# Recognizing a helical surface of cytochrome c oxidase assembly factor 6

Aromatic rings favor burial, whereas arginines favor water or an acidic partner. This site on cytochrome c oxidase assembly factor 6 from Dothideomycetes set the two side by side, posing the problem of covering the rings without stranding the charges.

Target sequence: MGWLPAWGSTSEPERPSSTSDTANSDDYRPPGRQTRARCWDSRDVFNECLNRNNILDAIKDKDAADKACRKESDLFEKNCASSWVTYFKQRRVAEYEKEQMLKKQEAQTLASR

Starting 74-residue minibinder: NYVEEFAKEAKEVMDNLILIFKLFKKKGDEKAIKAQVLLGEDVIDDLGPESEEEEKAYEKYKKEYLEELKKELQ

Computed backbone of the complex, before any changes:
């Protein structure tokens, strides 16, 4: 039998049968959006602390990051799921490496003109 | 506008997952590659589109991500 990933799986009882969802309350904000904003704000605060302390890779240099940015790291890990914390730390490194590669290509192009 | 912000971030997440995946692929560590695929699934499933417009953007970028991921896994 197939053991395919369950992404967008069929037999999902995702049907919200609640007809009490009549959106008469103005400015209802779904909890996911508020949670996401808190997570991403905590990411930004943590990354700014890493910037001040000249730390790029908080996974590889976890001990240094935790020593220099303990409060920010704790809040980030509190406000985000662990997969998001790992992803954002990886993304920071990947974006930096992409930026360095682009700067190197631009410098080589100018030099060969 | 919440829809534009979501669409931008969803695209950034999925594009960056591919970028990170390519970096791991260069290292040639197949166990790390599998772990990274699973991490990506968790992050993507947790994006949480909350309107019809957000869901459209999410499904578009998820489809593109899966196509790119298949190419990288070959």
């Amino acid at each position: 039998m197939g053991w395919l990933p369950a992404w967008g799986s069929t037999s999902e009882p995702e049907r919200p049968s609640s007809t009490s969802d009549t959106a008469n309350s103005d400015d209802y904000r779904p909890p996911g959006r508020q949670t996401r904003a808190r997570c991403w704000d905590s990411r930004d605060v943590f990354n700014e602390c890493l910037n001040r302390n000249n730390i790029l890779d908080a996974i590889k240099d976890k001990d240094a990051a935790d020593k220099a940015c303990r409060k920010e790291s704790d809040l980030f890990e509190k406000n985000c799921a662990s997969s998001w914390v790992t992803y954002f730390k990886q993304r920071r490194v990947a974006e930096y490496e992409k930026e360095q590669m682009l700067k190197k290509q631009e410098a080589q192009t100018l030099a060969s003109r | 506008n919440y829809v534009e912000e979501f669409a931008k971030e969803a695209k950034e997440v999925m594009d960056n997952l591919i970028l990170i995946f390519k970096l791991f692929k260069k290292k040639g560590d197949e166990k790390a590659i599998k772990a990274q695929v699973l991490l990506g699934e968790d992050v993507i499933d947790d994006l949480g589109p909350e309107s019809e417009e957000e869901e459209k953007a999410y499904e578009k970028y998820k489809k593109e991500y899966l196509e790119e991921l298949k190419k990288e896994l070959q």

All structures and binding outcomes here were computational predictions, not experimental measurements. Each mutant of the binder was compared with the reference, the best design up to that point.

## The edges of the interface

F6L and F24P replaced rings that grazed target R36 and Q90, while K62R changed a lysine lying against target W7. Relative to the reference, the mutant seemed to strongly disfavor complex formation in the model. No reliable pose emerged, possibly because proline disrupted helix 1.

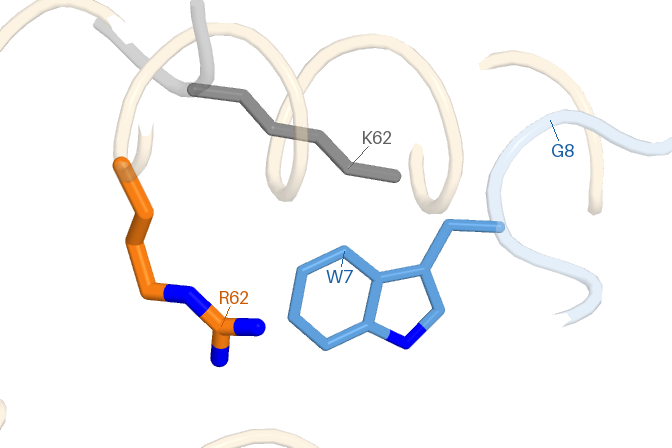
K62R overlaid on the earlier pose near target W7 and G8, with the old side chain gray, the new one orange and target residues blue. Each close-up shows one of several predicted models, with close polar atoms joined by dashes; the discussion ignores those that don't recur across predictions.

I20T and F24S altered residues at target Q90, with I20 also covering Y87 and R91; E50R and E54Q removed acids paired with target R33. The set was expected to lower affinity sharply. The pose shifted, T20 retained only Q90, and both salt bridges vanished, so lost burial and lost charge pairing may each have mattered.

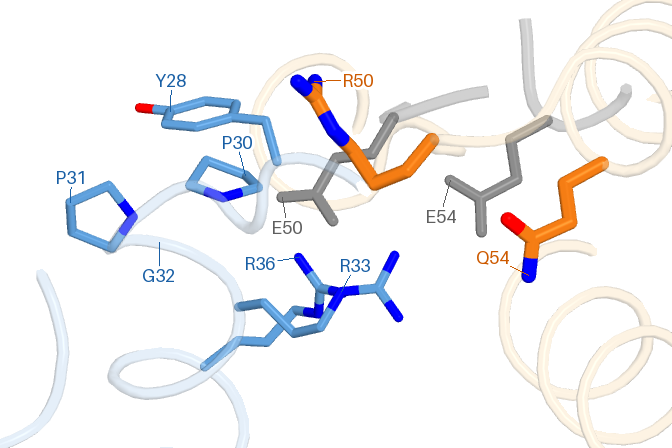
E50R and E54Q beside target P30, R33 and R36.

E12D shortened the partner of target R91, D45T changed a residue skimming target W7, and E50I removed an acid from target R33. Together they were predicted to be roughly neutral for binding. D12 kept its salt bridge and I50 merely brushed target R36. In the shifted pose, binder K27 paired with target E97, perhaps compensating.

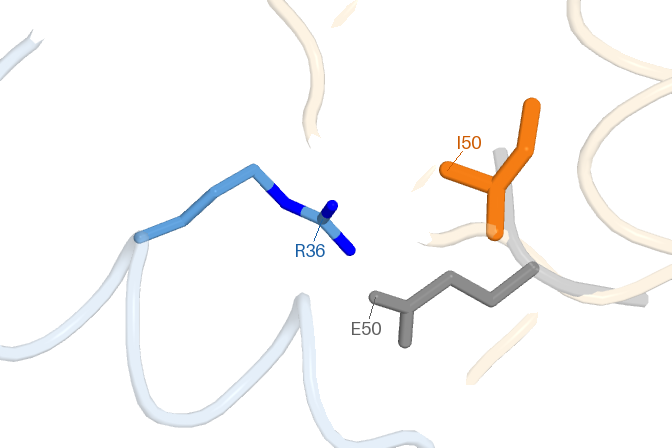
E50I near target R36.

## The aromatic center and its flanks

L19Y enlarged a residue against target A94 and K98, V43I one against target S83, W84 and Y87, and G48V a loop residue just reaching target R36. Judged against the reference, they conferred improved predicted binding and were carried forward. All kept their partners, while the pose shifted and binder N16 and D42 gained hydrogen bonds to target Y87 and S83. Larger side chains may have fitted better, though none was tested alone.

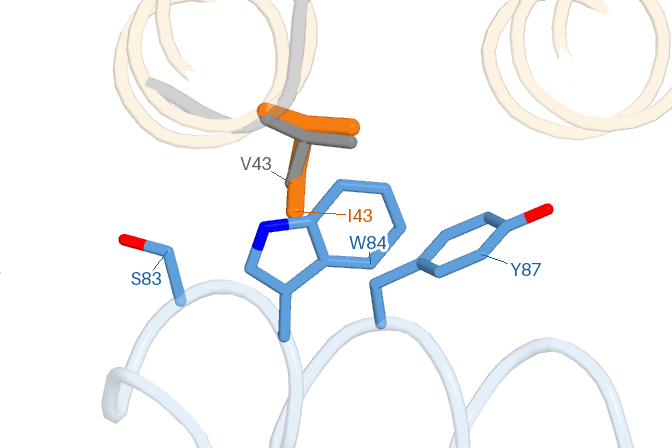
V43I against target S83, W84 and Y87.

E9D shortened an acid touching target W40 and paired with R91, and E54I removed a partner of target R33. In the model, the pair appeared to disfavor the complex heavily. D9 reached only W40, and R33 lost its bridges to both binder E54 and E50, a plausible cost of leaving that arginine unpaired.

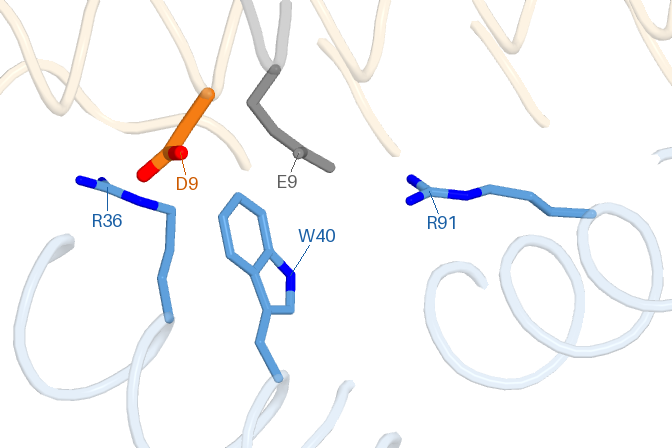
E9D among target R36, W40 and R91.

E9S and E54S removed the same acids from target R91 and R33, and F24L changed the ring near target Q90. Affinity was expected to fall steeply. Without a dependable pose, contacts could not explain the result, although E54 had again been replaced.

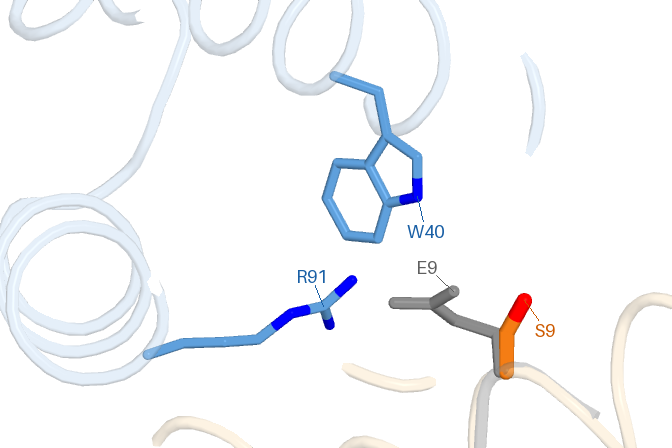
E9S overlaid on the earlier pose near target W40 and R91.

E9M replaced the acid at target W40 and R91, and L66E changed a residue that by then had no steady contact. The pair was computed to be favorable for binding and entered the reference. M9 lay against target R36 and W40, binder I20 regained target Y87, and binder F24 settled on target Q90. Flexible, nonpolar methionine may have suited the tryptophan, since E66 made no lasting contact.

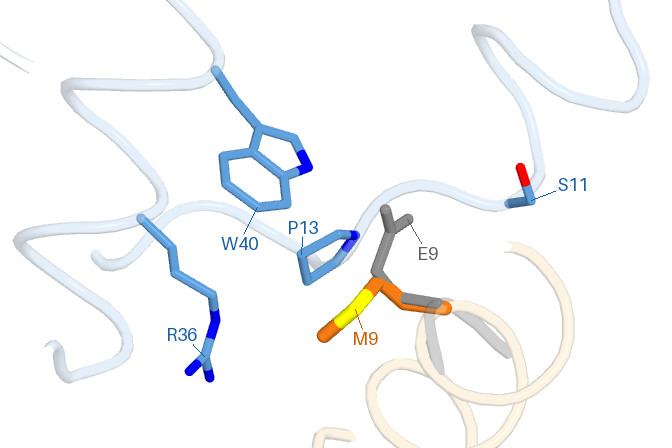
E9M beside target R36 and W40.

## Helix 1 and the target's charges

Y2E, M9E and N16D put acids where the binder had touched target R33, R36 with W40, and Y87, respectively. Against the reference, they conferred greatly diminished predicted binding. Each formed a salt bridge, E2 with R33 and the others with target R91, but binder D16 and E12 lay close to target E95. Repulsion and lost methionine packing probably outweighed the new pairs.

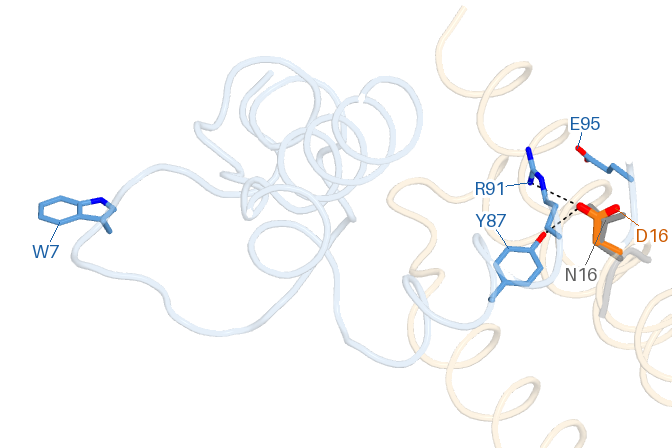
N16D among target Y87, R91 and E95.

F6P and K8R changed residues skirting target R36 and S11, E12K reversed the charge facing target R91, and N16S shortened a hydrogen-bond partner of target Y87. The modeled complex seemed strongly disfavored. The pose moved and both polar links disappeared; lysine was presumably a poor neighbor for arginine, and proline may have distorted the helix.

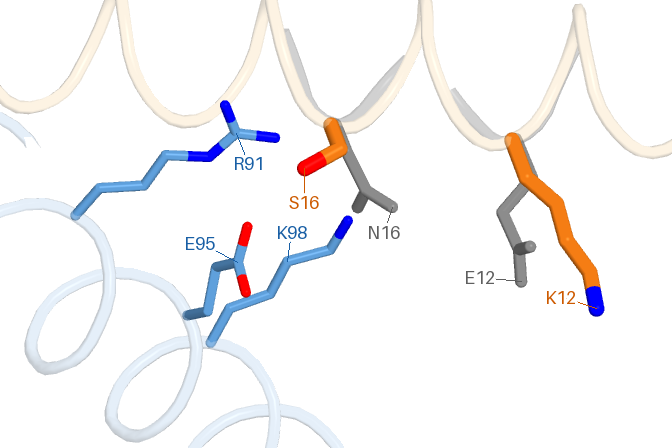
N16S and E12K near target R91, E95 and K98.

E5R replaced a residue against target P13, F6Y and K8L changed marginal contacts with target R36 and S11, and L47A trimmed a side chain on target W84. The mutant was expected to lose much affinity. Y6 leaned on R36, but A47 scarcely reached W84 and binder I20 left target Y87, suggesting that the aromatic center had become underpacked.

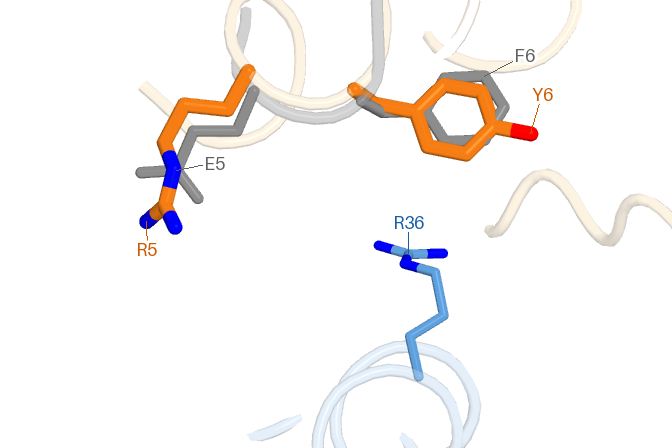
E5R and F6Y near target R36.

## Packing around target W84 and Y87

E12V removed the partner of target R91, I20N made the residue over target Y87, Q90 and R91 polar, and I43W and L47V resized residues on target W84. The combination was predicted to be highly unfavorable. No credible pose was found, so crowding by tryptophan remained only one possible cause.

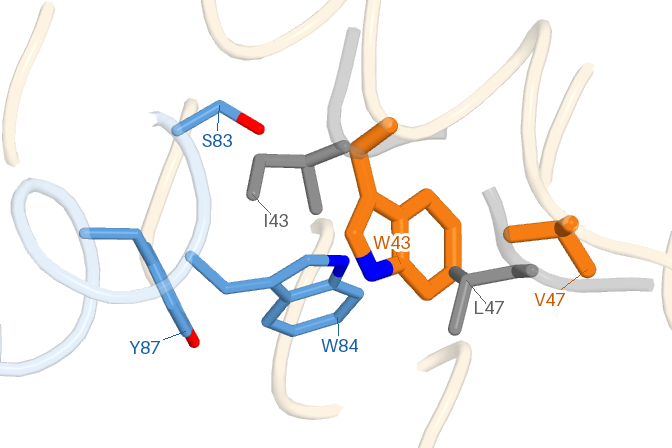
I43W and L47V overlaid on the earlier pose at target S83, W84 and Y87.

M9Y changed the contact with target R36 and W40, V13A and L47E altered residues on target W84, and E50D shortened a partner of target R33. They conferred much weaker predicted binding than the reference. Y9 hydrogen-bonded to W40, and E47 and D50 paired with R36, but the pose shifted and binder Y19 and I20 left target A94 and Y87. Polar gains apparently could not replace that packing.

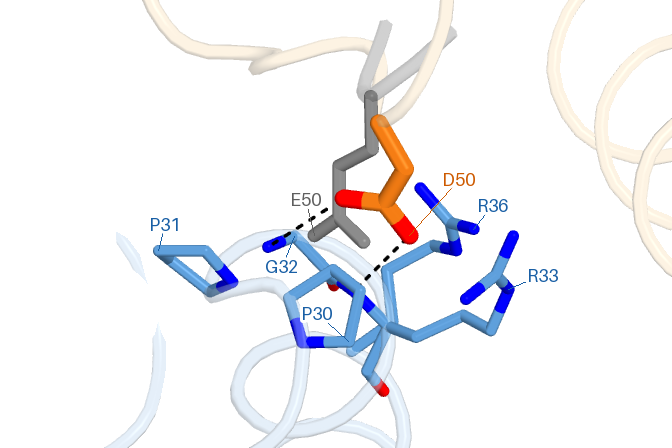
E50D beside target G32, R33 and R36.

## The polar rim at target Q90 and R91

E12Y, N16F and Q36T replaced the polar partners of target R91, Y87 and Q90, respectively. Relative to the reference, modeled complex formation seemed far less favorable. Both rings lay against R91 and Y12 hydrogen-bonded to target E95, but the original links were gone. Bulk appeared to be a poor substitute for them.

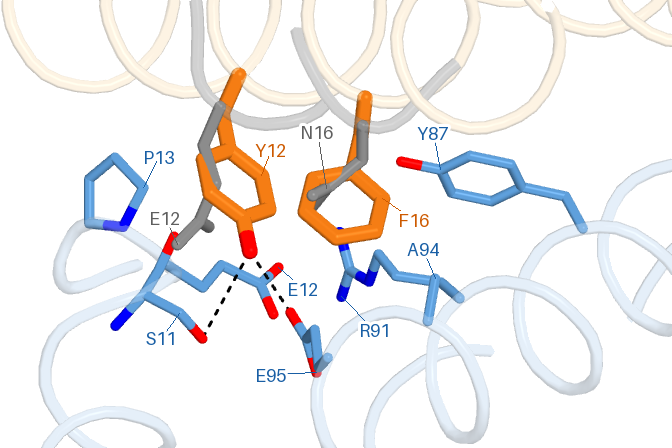
E12Y and N16F near target Y87, R91, A94 and E95.

E12D shortened the acid at target R91, F24R replaced the ring on target Q90, and E50A removed a bridge to target R33. Affinity was expected to remain about intact. D12 preserved its pairing, R24 only grazed Q90, and A50 touched target P30. With binder E54 still present, E50 again looked dispensable.

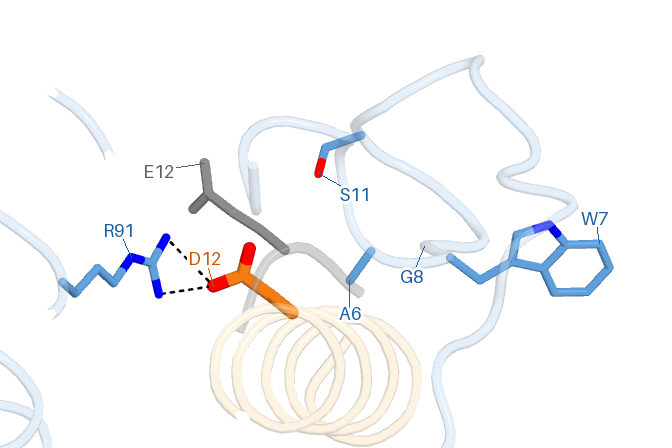
E12D near target S11 and R91.

E5P and E12P replaced residues contacting target P13 and R91, D15N changed one without a steady partner, and Q36M removed a hydrogen bond to target Q90. These were computed to be very unfavorable for binding. P12 lost contact and M36 only brushed Q90; the prolines, lacking backbone NH groups, probably also weakened helix 1.

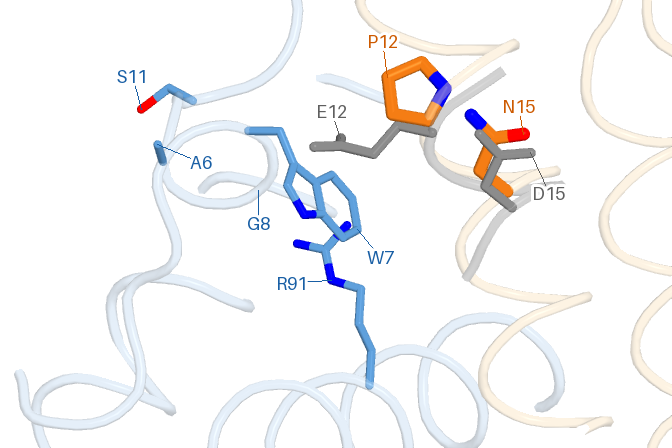
E12P and D15N near target S11 and R91.

## The inward faces of helices 1 and 2

V13Y enlarged a residue on target W84 and Y87, Y19R replaced the ring at target A94 and K98, and E50Y removed an acid from target R33. The mutant showed greatly reduced predicted binding. Y13 reached additional residues, including target W40 and F88, and Y50 bonded to the target G32 backbone. However, R19 approached K98, and like-charge repulsion may have contributed.

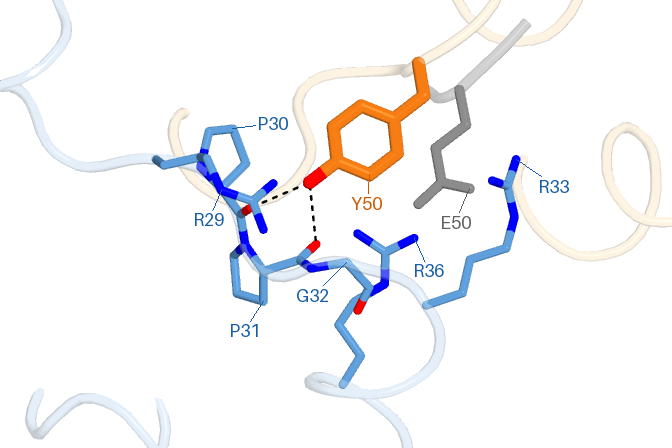
E50Y beside target G32 and R33.

E5V changed the contact with target P13, V13M and I20N altered residues on target Y87, and D42L replaced an acid skimming target S83. Complex formation appeared strongly disfavored in the model. The pose shifted; M13 kept its partners and L42 met S83, but N20 left Y87. As with threonine earlier, a polar residue seemed unable to replace I20.

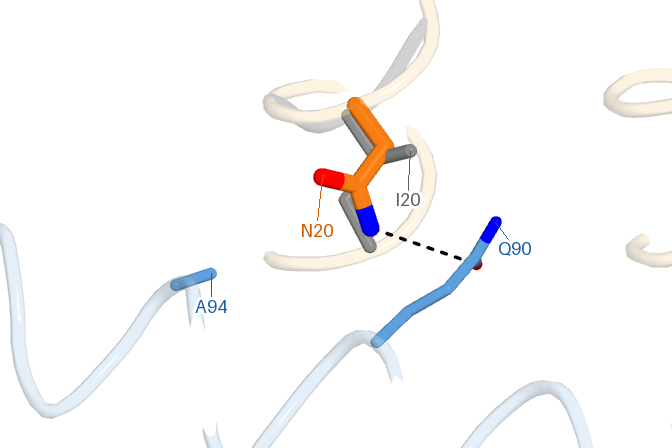
I20N near target Q90 and A94.

K8Y changed a residue grazing target S11, D46W replaced a hydrogen-bond partner of target W84, and E50D shortened an acid at target R33. A large drop in affinity was expected. W46 spread across target P31, R36, W40 and W84, yet R33 lost its bridges to binder positions 50 and 54. The bulky ring may have displaced the neighboring loop.

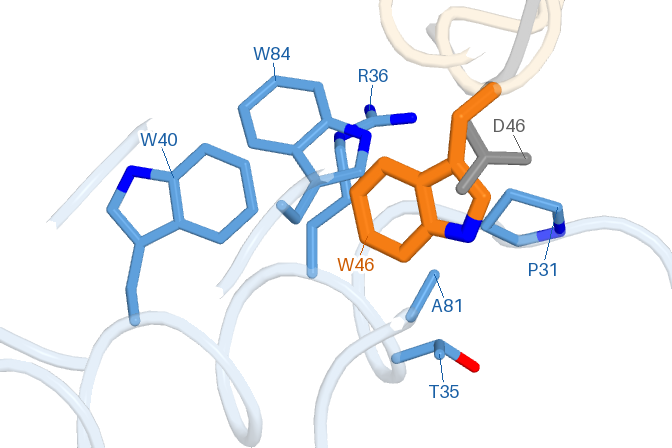
D46W among target P31, R36, W40 and W84.

E12D shortened the partner of target R91, N16T changed the residue bonded to target Y87, and I43V and D46G reduced residues on target W84. The set was predicted to be favorable for binding and was retained. D12 kept its bridge, T16 hydrogen-bonded to R91, and the V43 backbone bonded to W84, which G46 hardly touched. Smaller residues may have allowed a closer fit, though their contributions were not separated.

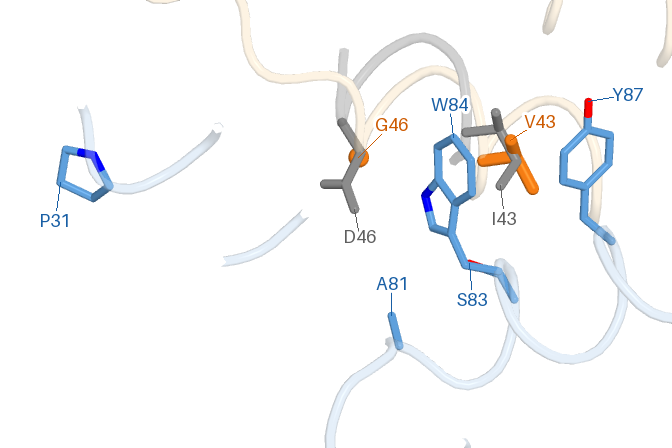
I43V and D46G near target S83, W84 and Y87.

## The assembled interface

That mutant was the best overall, with a confidently modeled interface and far better predicted binding than the start. It carried E9M, E12D, N16T, L19Y, D46G, G48V and L66E, with position 43 restored to valine.

Final sequence: NYVEEFAKMAKDVMDTLIYIFKLFKKKGDEKAIKAQVLLGEDVIDGLVPESEEEEKAYEKYKKEYEEELKKELQ

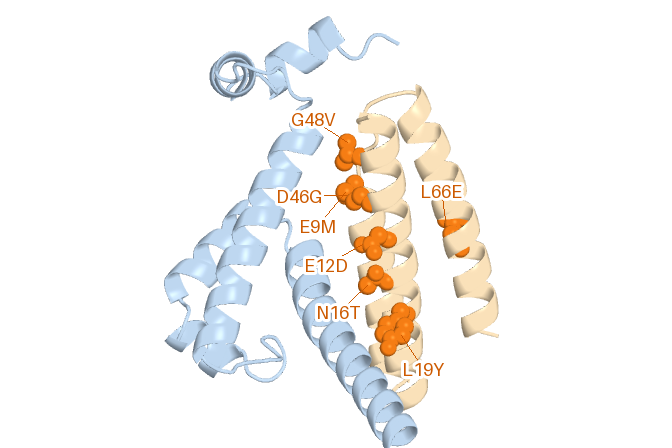
The final complex, with the target pale blue, the binder pale orange and side chains that differ from the start as orange spheres.

The predictions favored moderately sized nonpolar side chains over the target's rings: binder M9 on W40, and V13, L17, I20, V43 and L47 across W84 and Y87. Binder Y19 covered target A94 and K98, and glycine was accommodated at binder position 46.

At the rim, the favored designs offered target R91 an acid at position 12 and a small neutral hydrogen-bonding residue at 16, target Q90 the amide of Q36, and target R33 the acid of E54. Binder E50 was more replaceable.

Since mutations came in groups, the cautions remained inferences. The predictions argued against prolines within helix 1, polar residues at binder position 20, tryptophan at 43 or 46, extra acid near target E95, and positive charge facing target R33, R91 or K98.